# Design review: a minibinder against a TetR family regulator

The target is a TetR family transcriptional regulator from Eubacteriales.

Target sequence: MPNFTKLAIQQSFLRLLSQRPITKITVKDIVEDCGINRNSFYYHFQDLPQLLETVIIESADEIISRIPESFSLEEGLTTVLERLVENKRAIRNIWASPDRAFYEQNLMRVCNYVVSRYIACRSVDLLRTLPEEELALLVDFCQCELFGQVTNWLNQNMVYDIVAHVQALCRLFEGSIAQALEAAPMEA

Starting binder: MRYSRRARIIRARFKASQDYAYLLVRVKFMLRDAESDEERRRARRRFRQYTRRYLRRLRRIRAS

Predicted structure:
């Protein structure tokens, strides 16, 4: 059964975050918006950064769980990036924080989680085609690329179509990543 | 990729310091949002706990 209080806290946080910077949102604001007491908040979350991390990870899990296995890497990335675009205002209000270095670190962790989760949810045939060490390097490559593309977009005030941009990038490197994921390795 | 012992230690210490920096930001928010002496004491306990965990991790890395 879902916990209605936990969900109410998360929904309140996302609503407030779409309205103003994270530096202007406190636990007091959230509990007043939800109509709960402070102890109820602290029962579910220790602090606001933990709340943010939980919301992001659960959102990523939800998105990834609904991506069909038949989707290519490009199609999977498109789905994830479209969700980011849907939440532009909330993301802008996180990124504008004076604690940007902290949120960059969080973004790197999230990018790693998303790429790793996506690859893990794909066919076991992909895992069978690459040695574990090479698969880890591919994850690292994709994670760093996704992080760079998203941070570039954020630092340029999200003024361009990141989905189209990443799709064009995927087409430019067509075959390189797909070949590594689909190639039958020569194993010793 | 093969890393020397020195490189492995440097990389492990970097990751440990990043994880600790995140936990310190969490303490910063706990203190910002605190409305009572009890909540402030909780934040200080978390700071001590996170610092102790970090130092143990550094010792483990050095011993490896």
């Amino acid at each position: 059964m879902p916990n209605f209080t936990k969900l109410a806290i998360q929904q309140s946080f996302l609503r407030l975050l779409s309205q103003r910077p994270i530096t202007k949102i406190t636990v007091k604001d959230i509990v007043e918006d939800c109509g709960i007491n402070r102890n109820s908040f602290y029962y579910h979350f220790q602090d606001l950064p933990q709340l943010l991390e939980t919301v992001i990870i659960e959102s990523a899990d939800e998105i990834i769980s609904r991506i069909p296995e038949s989707f290519s890497l490009e199609e999977g990335l498109t789905t994830v990036l479209e969700r980011l675009v849907e939440n532009k205002r909330a993301i802008r209000n996180i990124w504008a924080s004076p604690d940007r270095a902290f949120y960059e670190q969080n973004l790197m962790r999230v990018c790693n989680y998303v790429v790793s989760r996506y690859i893990a949810c794909r066919s076991v045939d992909l895992l069978r085609t690459l040695p574990e060490e090479e698969l880890a390097l591919l994850v690292d490559f994709c994670q760093c690329e996704l992080f760079g593309q998203v941070t570039n977009w954020l630092n340029q005030n999200m003024v361009y179509d990141i989905v189209a941009h990443v799709q064009a990038l995927c087409r430019l490197f067509e075959g390189s990543i797909a070949q590594a994921l689909e190639a039958a390795p020569m194993e010793a | 990729m093969r890393y020397s012992r020195r490189a492995r230690i440097i990389r492990a210490r970097f990751k440990a310091s990043q994880d600790y920096a995140y936990l310190l930001v969490r303490v910063k928010f706990m203190l910002r949002d605190a409305e009572s002496d009890e909540e402030r004491r909780r934040a200080r306990r978390r700071f001590r706990q996170y610092t102790r965990r970090y130092l143990r991790r550094l010792r483990r890395i050095r011993a490896s």

All structures and binding outcomes here were computed, and none was measured.

## The first helix and the adjoining loop

The first mutant changed binder Gln18 to Phe, Asp33 to Glu and Glu35 to Ala. It underperformed the starting design in silico by a wide margin and could not be placed reliably. Asp33 had rested against target Thr26 and Val27, Glu35 had formed a salt bridge with target Arg38, and Gln18 had only grazed the target. Alanine cannot keep that bridge, though any of the substitutions could have contributed.

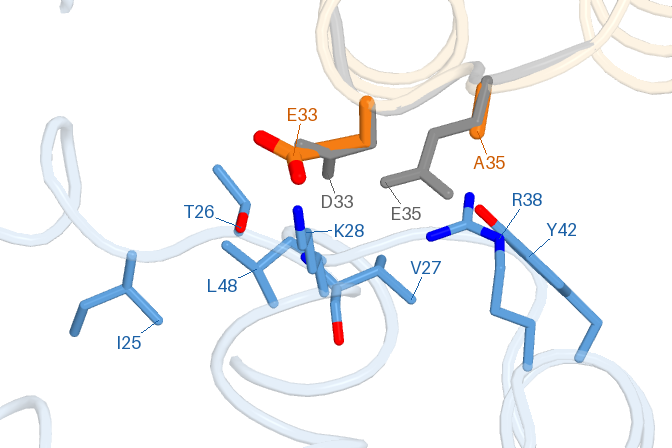
Asp33 to Glu and Glu35 to Ala on the earlier pose near target Thr26, Val27 and Arg38, with old side chains gray, new ones orange and target residues blue. In every panel, a dashed line is a polar contact in that particular model; the text goes by what most predictions agree on, which may be fewer bonds.

With Asp19 to Glu, Tyr22 to His and Glu35 to Asn, predicted affinity fell sharply and no dependable pose emerged. Tyr22 had hydrogen-bonded to target Glu53 and packed against target Phe102, while Asp19 had no stable contact. Histidine's shorter reach and the loss of Glu35's charge were both plausible causes.

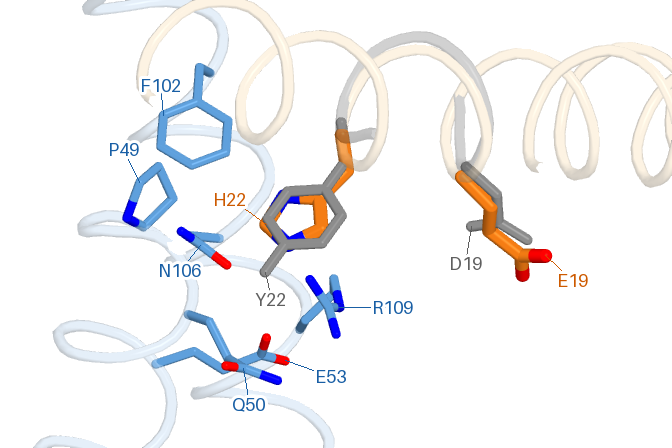
Tyr22 to His and Asp19 to Glu on the earlier pose, with target Glu53 and Phe102.

Val25 to Tyr, Arg32 to His, Glu35 to Phe and Glu39 to Lys were together predicted to be severely damaging. The pose became uncertain. Val25 had touched target Phe102, and Arg32 had hydrogen-bonded to the target backbone at Thr23 and Ile25. Both glutamates had paired with target Arg38, so replacing them with a ring and a positive charge probably cost that attraction.

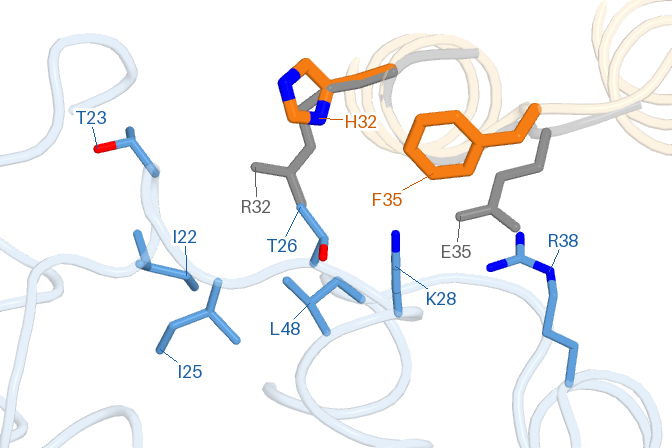
Arg32 to His and Glu35 to Phe on the earlier pose, beside target Thr23, Ile25 and Arg38.

A mutant combining Ala21 to Gln, Arg26 to Glu, Lys28 to Pro and Arg42 to Tyr was predicted to destabilize the complex greatly. No reliable placement was found. Arg26 and Lys28 had formed salt bridges with target Asp47 and Asp99, respectively, whereas Ala21 and Arg42 were marginal to the interface. Glutamate could repel Asp47, and proline could distort the first helix.

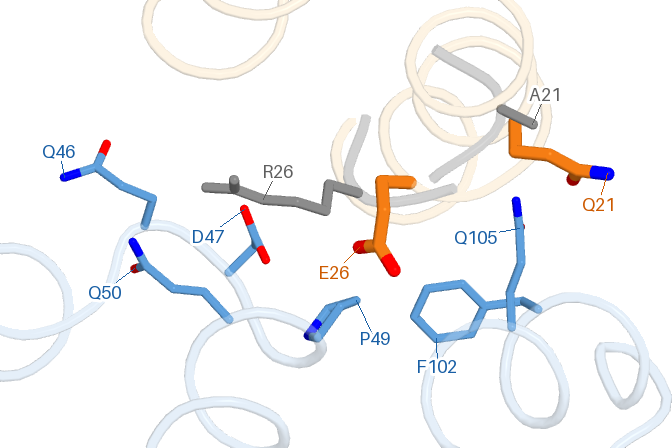
Arg26 to Glu and Ala21 to Gln on the earlier pose, near target Asp47, Pro49 and Gln105.

After Val25 to Ile, Arg26 to Ser, Glu39 to Tyr and Arg42 to Leu, predicted binding was much reduced, with the pose unresolved. Isoleucine was a modest change beside target Phe102. The likelier liabilities were the neutral replacements for Arg26 and Glu39, which could not form salt bridges with target Asp47 and Arg38.

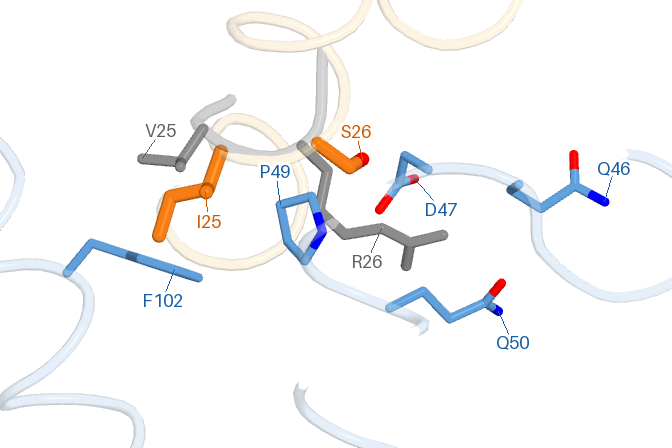
Arg26 to Ser and Val25 to Ile on the earlier pose, with target Asp47, Pro49 and Phe102.

## The face toward target Leu48 and Pro49, and its flanks

Ala21 to Gln with Phe29 to Tyr outperformed the starting design in silico, and this mutant became the incumbent. Tyr29 kept the ring's packing against target Leu48 and Pro49 and added hydrogen bonds to target Asp99 and Tyr103. Gln21 lost alanine's faint contact with target Gln105. A hydroxyl able to reach polar groups at the edge of a hydrophobic patch was the likelier source of the gain, although neither substitution was tested alone.

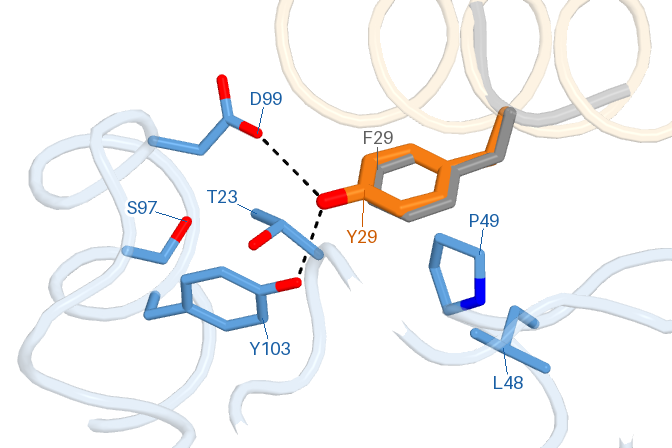
Phe29 to Tyr among target Leu48, Pro49, Asp99 and Tyr103.

Arg32 to Lys, Asp33 to Glu and Ala34 to Pro made predicted affinity fall far below the incumbent's. The model settled on no convincing pose. Charges were conserved, but lysine lacks the branched hydrogen-bonding head with which Arg32 had met the target backbone, and glutamate is longer than the aspartate beside target Thr26 and Val27. Proline may also have constrained the loop.

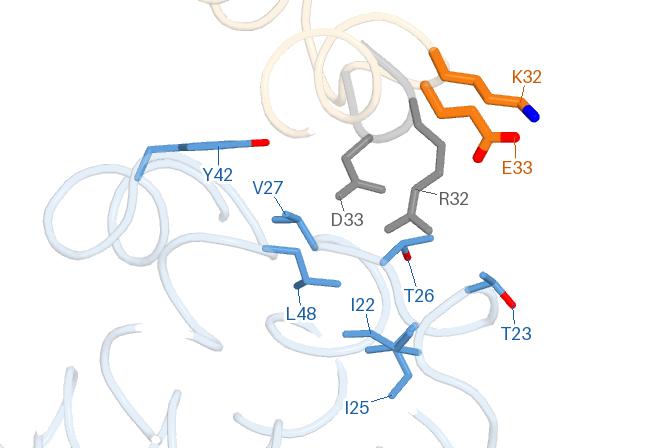
Arg32 to Lys and Asp33 to Glu on the earlier pose, beside target Thr23, Ile25, Thr26 and Val27.

The pairing of Arg26 to Leu and Ala34 to Arg was predicted to be highly damaging, leaving the placement in doubt. In the incumbent, Arg26 hydrogen-bonded to target Gln46, paired with Asp47 and lay against Pro49 and Gln50. Leucine could replace only the packing. Meanwhile, the new Arg34 may have brought a like charge close to target Arg38.

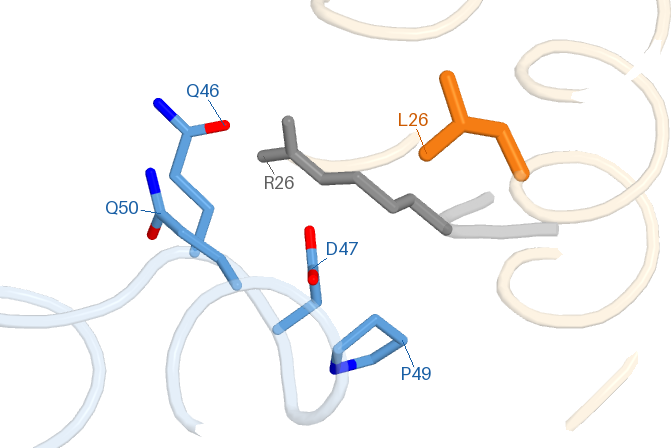
Arg26 to Leu on the earlier pose, with target Gln46, Asp47, Pro49 and Gln50.

For Arg32 to Glu with Asp33 to Ala, predicted binding was greatly reduced and no trustworthy pose remained. Glutamate cannot donate the hydrogen bonds that arginine had offered the backbone of target Thr23 and Ile25. Alanine could in principle retain Asp33's backbone-mediated hydrogen bond with target Arg38, but offered less to pack against Thr26 and Val27.

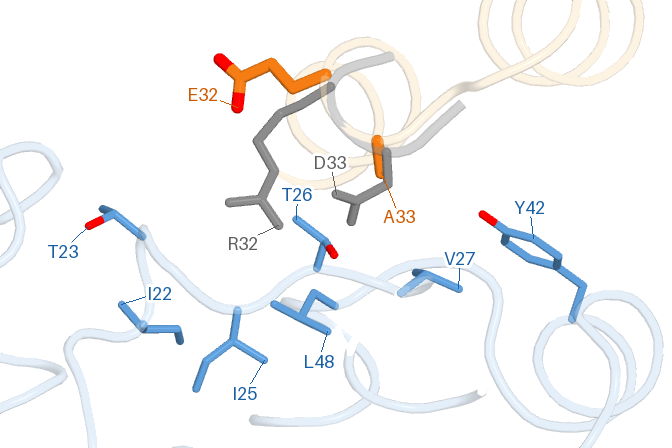
Asp33 to Ala and Arg32 to Glu on the earlier pose, near target Thr23, Ile25, Thr26 and Val27.

The mutant carrying Tyr22 to Asp, Arg26 to Ile and Glu39 to Trp underperformed badly in silico and had no dependable pose. Tyr22 had lain against target Phe102 and Arg109, and aspartate replaced its ring with an acid near target Glu53. The other substitutions removed the charges that had paired with target Asp47 and Arg38, so blame could not be apportioned.

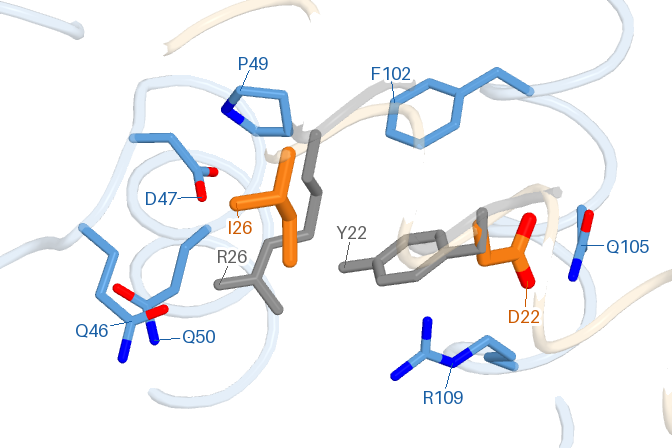
Tyr22 to Asp and Arg26 to Ile on the earlier pose, with target Asp47, Pro49, Phe102 and Arg109.

Tyr22 to Asn, Tyr29 to Leu, Asp33 to Tyr and Glu39 to Asp were predicted to destabilize the complex severely. Again the pose was unreliable. The binder lost its rings against target Phe102 and the Leu48–Pro49 patch, along with their hydroxyls. Tyr33 may have crowded target Thr26 and Val27, and Asp39 may have fallen short of target Arg38.

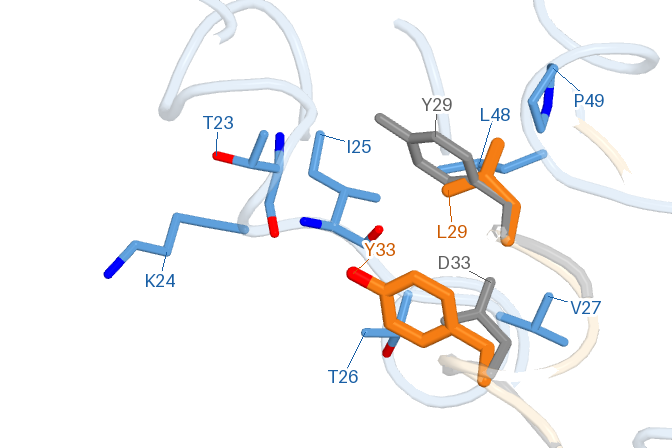
Asp33 to Tyr and Tyr29 to Leu on the earlier pose, beside target Thr26, Val27, Leu48 and Pro49.

Predicted affinity dropped steeply with Tyr22 to Asn and Asp33 to Asn, and the binder could not be positioned with confidence. Asn22 was presumably too small to cover target Phe102 as tyrosine had. Asn33 kept aspartate's shape but not its charge, which might matter with target Arg38 nearby.

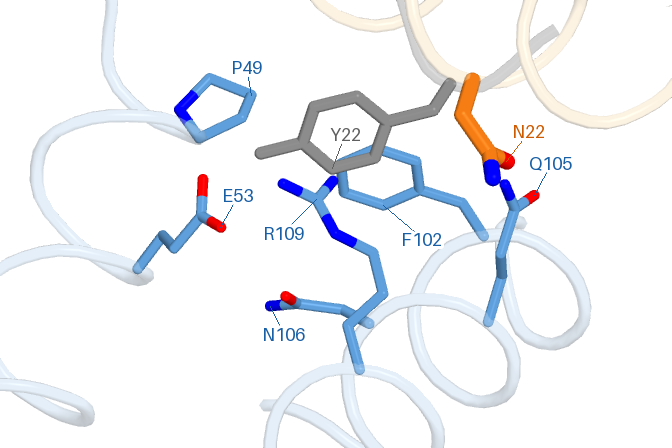
Tyr22 to Asn on the earlier pose, near target Glu53, Phe102 and Arg109.

## Around target Gln46 and Phe102

Binder Ala34 to Leu and Arg46 to Tyr together underperformed the incumbent in silico. Tyr46, on the second helix, packed against target Gln46, which arginine had only brushed, while Leu34 lost alanine's slight contact with target Arg38. These small contact changes did not explain the decline.

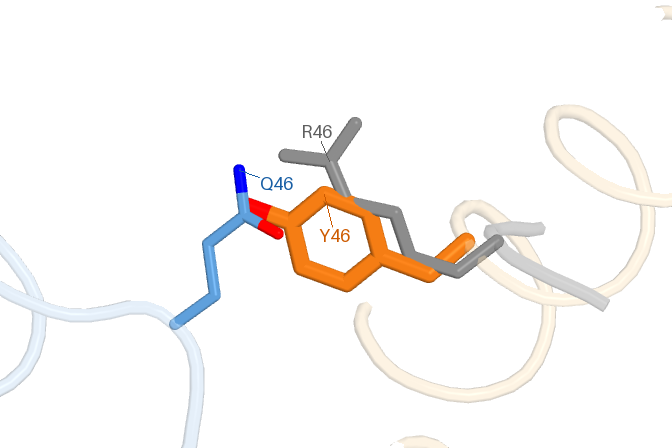
Binder Arg46 to Tyr beside target Gln46.

Arg26 to Tyr, Asp33 to Ser and Glu39 to Arg were predicted to be very damaging, and no credible pose was obtained. Tyrosine could not supply Arg26's charge to target Asp47, and serine offered less surface to target Thr26 and Val27. Arg39 put a positive charge where glutamate had paired with target Arg38, probably adding repulsion.

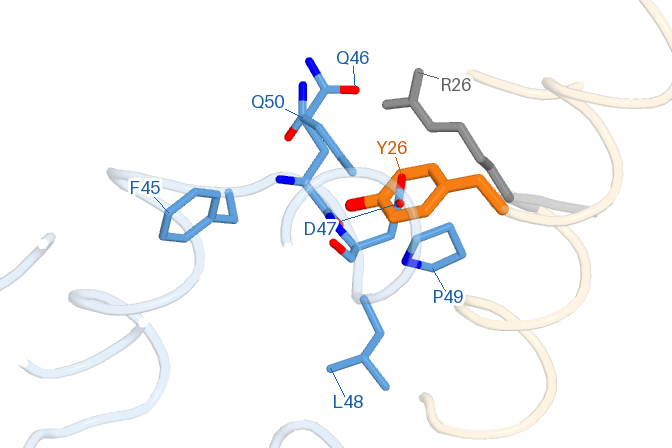
Arg26 to Tyr on the earlier pose, with target Gln46, Asp47, Pro49 and Gln50.

Binder Val25 to Ser with Arg46 to Val was predicted to be tolerated, performing about as well as the incumbent without replacing it. Ser25 still touched target Phe102, and binder Tyr29 gained contact with that ring, perhaps compensating for the smaller side chain. Val46 made no lasting contact, which suggested that arginine's light touch on target Gln46 had contributed little.

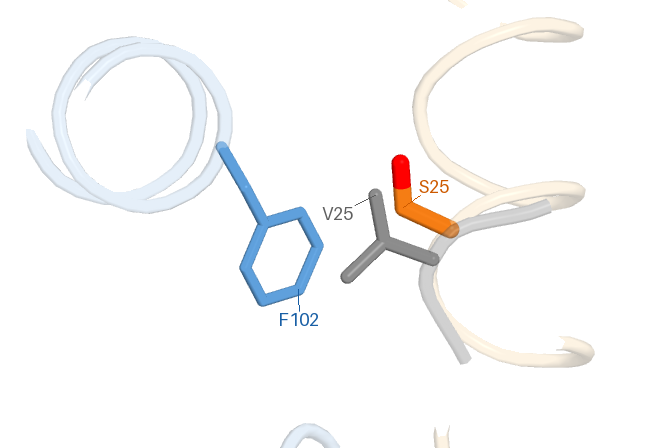
Val25 to Ser next to target Phe102.

With binder Val25 to Phe, Arg40 to Ile and Arg53 to Asp, predicted affinity rose, and the mutant became the incumbent. Valine had reached only target Phe102, but Phe25 also packed against target Pro49, Asp99 and Tyr103. Positions 40 and 53 made no stable contact before or after. The gain came despite losing the hydrogen bonds from binder Tyr22 to target Glu53 and from binder Tyr29 to target Tyr103. Fuller occupation of this largely hydrophobic site was a reasonable explanation, though Phe25 was not tested alone.

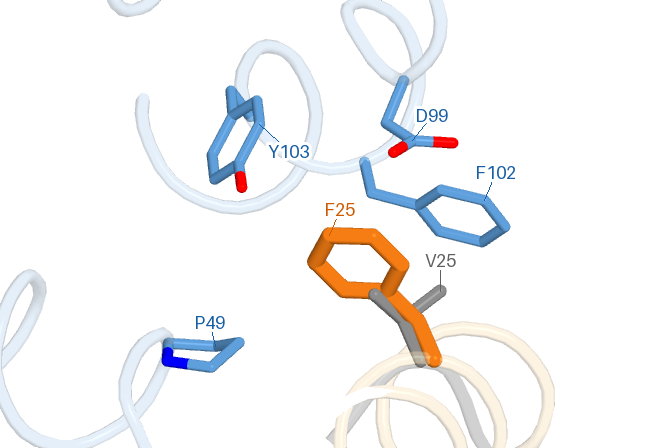
Val25 to Phe among target Pro49, Asp99, Phe102 and Tyr103.

## The binder's outer surface

Binder Ile10 to Arg, Ser17 to Arg, Glu38 to Ala and Arg62 to Glu were jointly predicted to be advantageous, and all were carried into a new incumbent. None of these positions touched the target consistently in either design, so contacts did not account for the gain. Helix stability or charge distribution may have played a part.

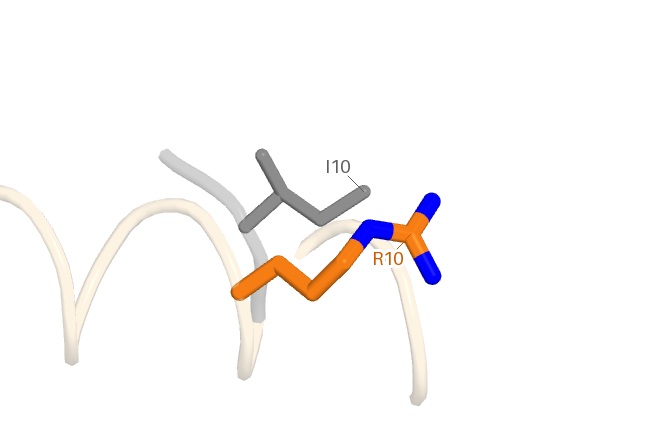
Ile10 to Arg, with no target residue close enough to be drawn.

Binder Asp37 to Pro, Arg41 to Ala and Arg48 to Glu left predicted binding essentially unchanged, and the incumbent stayed. These second-helix positions had no lasting target contact with either set of side chains. Proline was perhaps accommodated because it sat at the start of the helix.

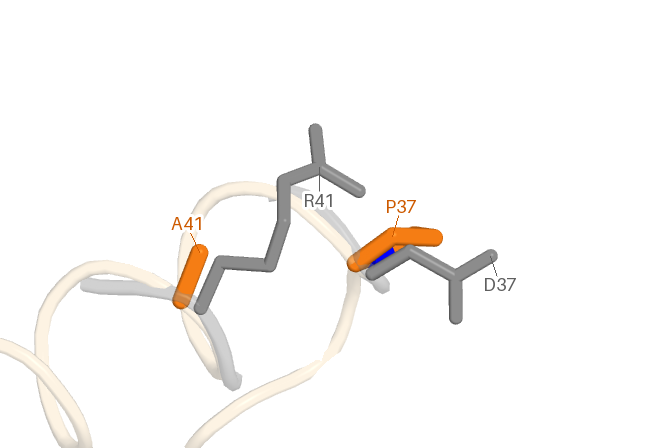
Asp37 to Pro and Arg41 to Ala, with no target residue near enough to appear.

## The resulting design and the target's preferences

The best design overall carried Ile10 to Arg, Ser17 to Arg, Ala21 to Gln, Val25 to Phe, Phe29 to Tyr, Glu38 to Ala, Arg40 to Ile, Arg53 to Asp and Arg62 to Glu. It far outperformed the starting binder in silico, with a confidently modelled interface.

Final binder: MRYSRRARIRRARFKARQDYQYLLFRVKYMLRDAESDAEIRRARRRFRQYTRDYLRRLRRIEAS

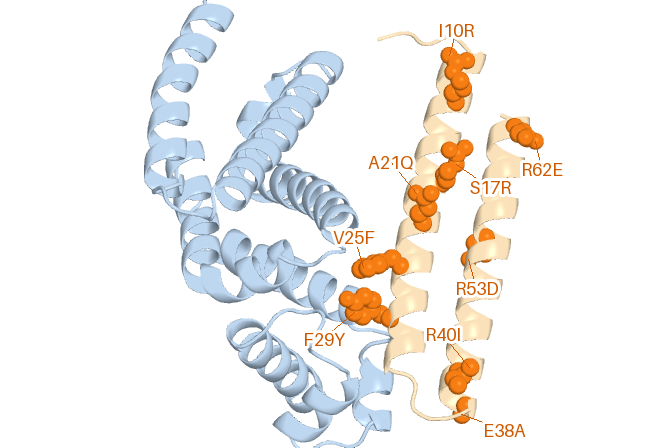
The whole final complex, with the target pale blue, the binder pale orange and side chains that differ from the start as orange spheres.

The predictions favored an aromatic center on the binder's first helix: Tyr22 against target Phe102, Phe25 among target Pro49, Asp99, Phe102 and Tyr103, and Tyr29 on target Leu48 and Pro49. Neither tyrosine kept its hydrogen bonds in the final model, so packing appeared to be their more durable role.

Around that center, they favored complementary polar groups. Binder Arg26 paired with target Asp47, and Lys28 with target Asp99. Binder Arg32 met the target backbone at Thr23 and Ile25, the short Asp33 fitted against target Thr26 and Val27, and Glu35 and Glu39 paired with target Arg38. Further contacts came from binder Met30 on target Asp47, binder Arg42 on target Tyr42, and hydrogen bonds from binder Arg46 and Tyr50 to target Gln46.

Every mutant that altered binder position 22, 26, 28, 32, 33, 35 or 39 fared far worse in the predictions, although each carried several substitutions, so no single residue was shown to be indispensable. The predictions favored keeping those side chains, avoiding lost or reversed charges opposite target Asp47 and Arg38, and keeping proline out of the middle of the contact helix. They left more freedom at position 25 and on the binder's outer surface.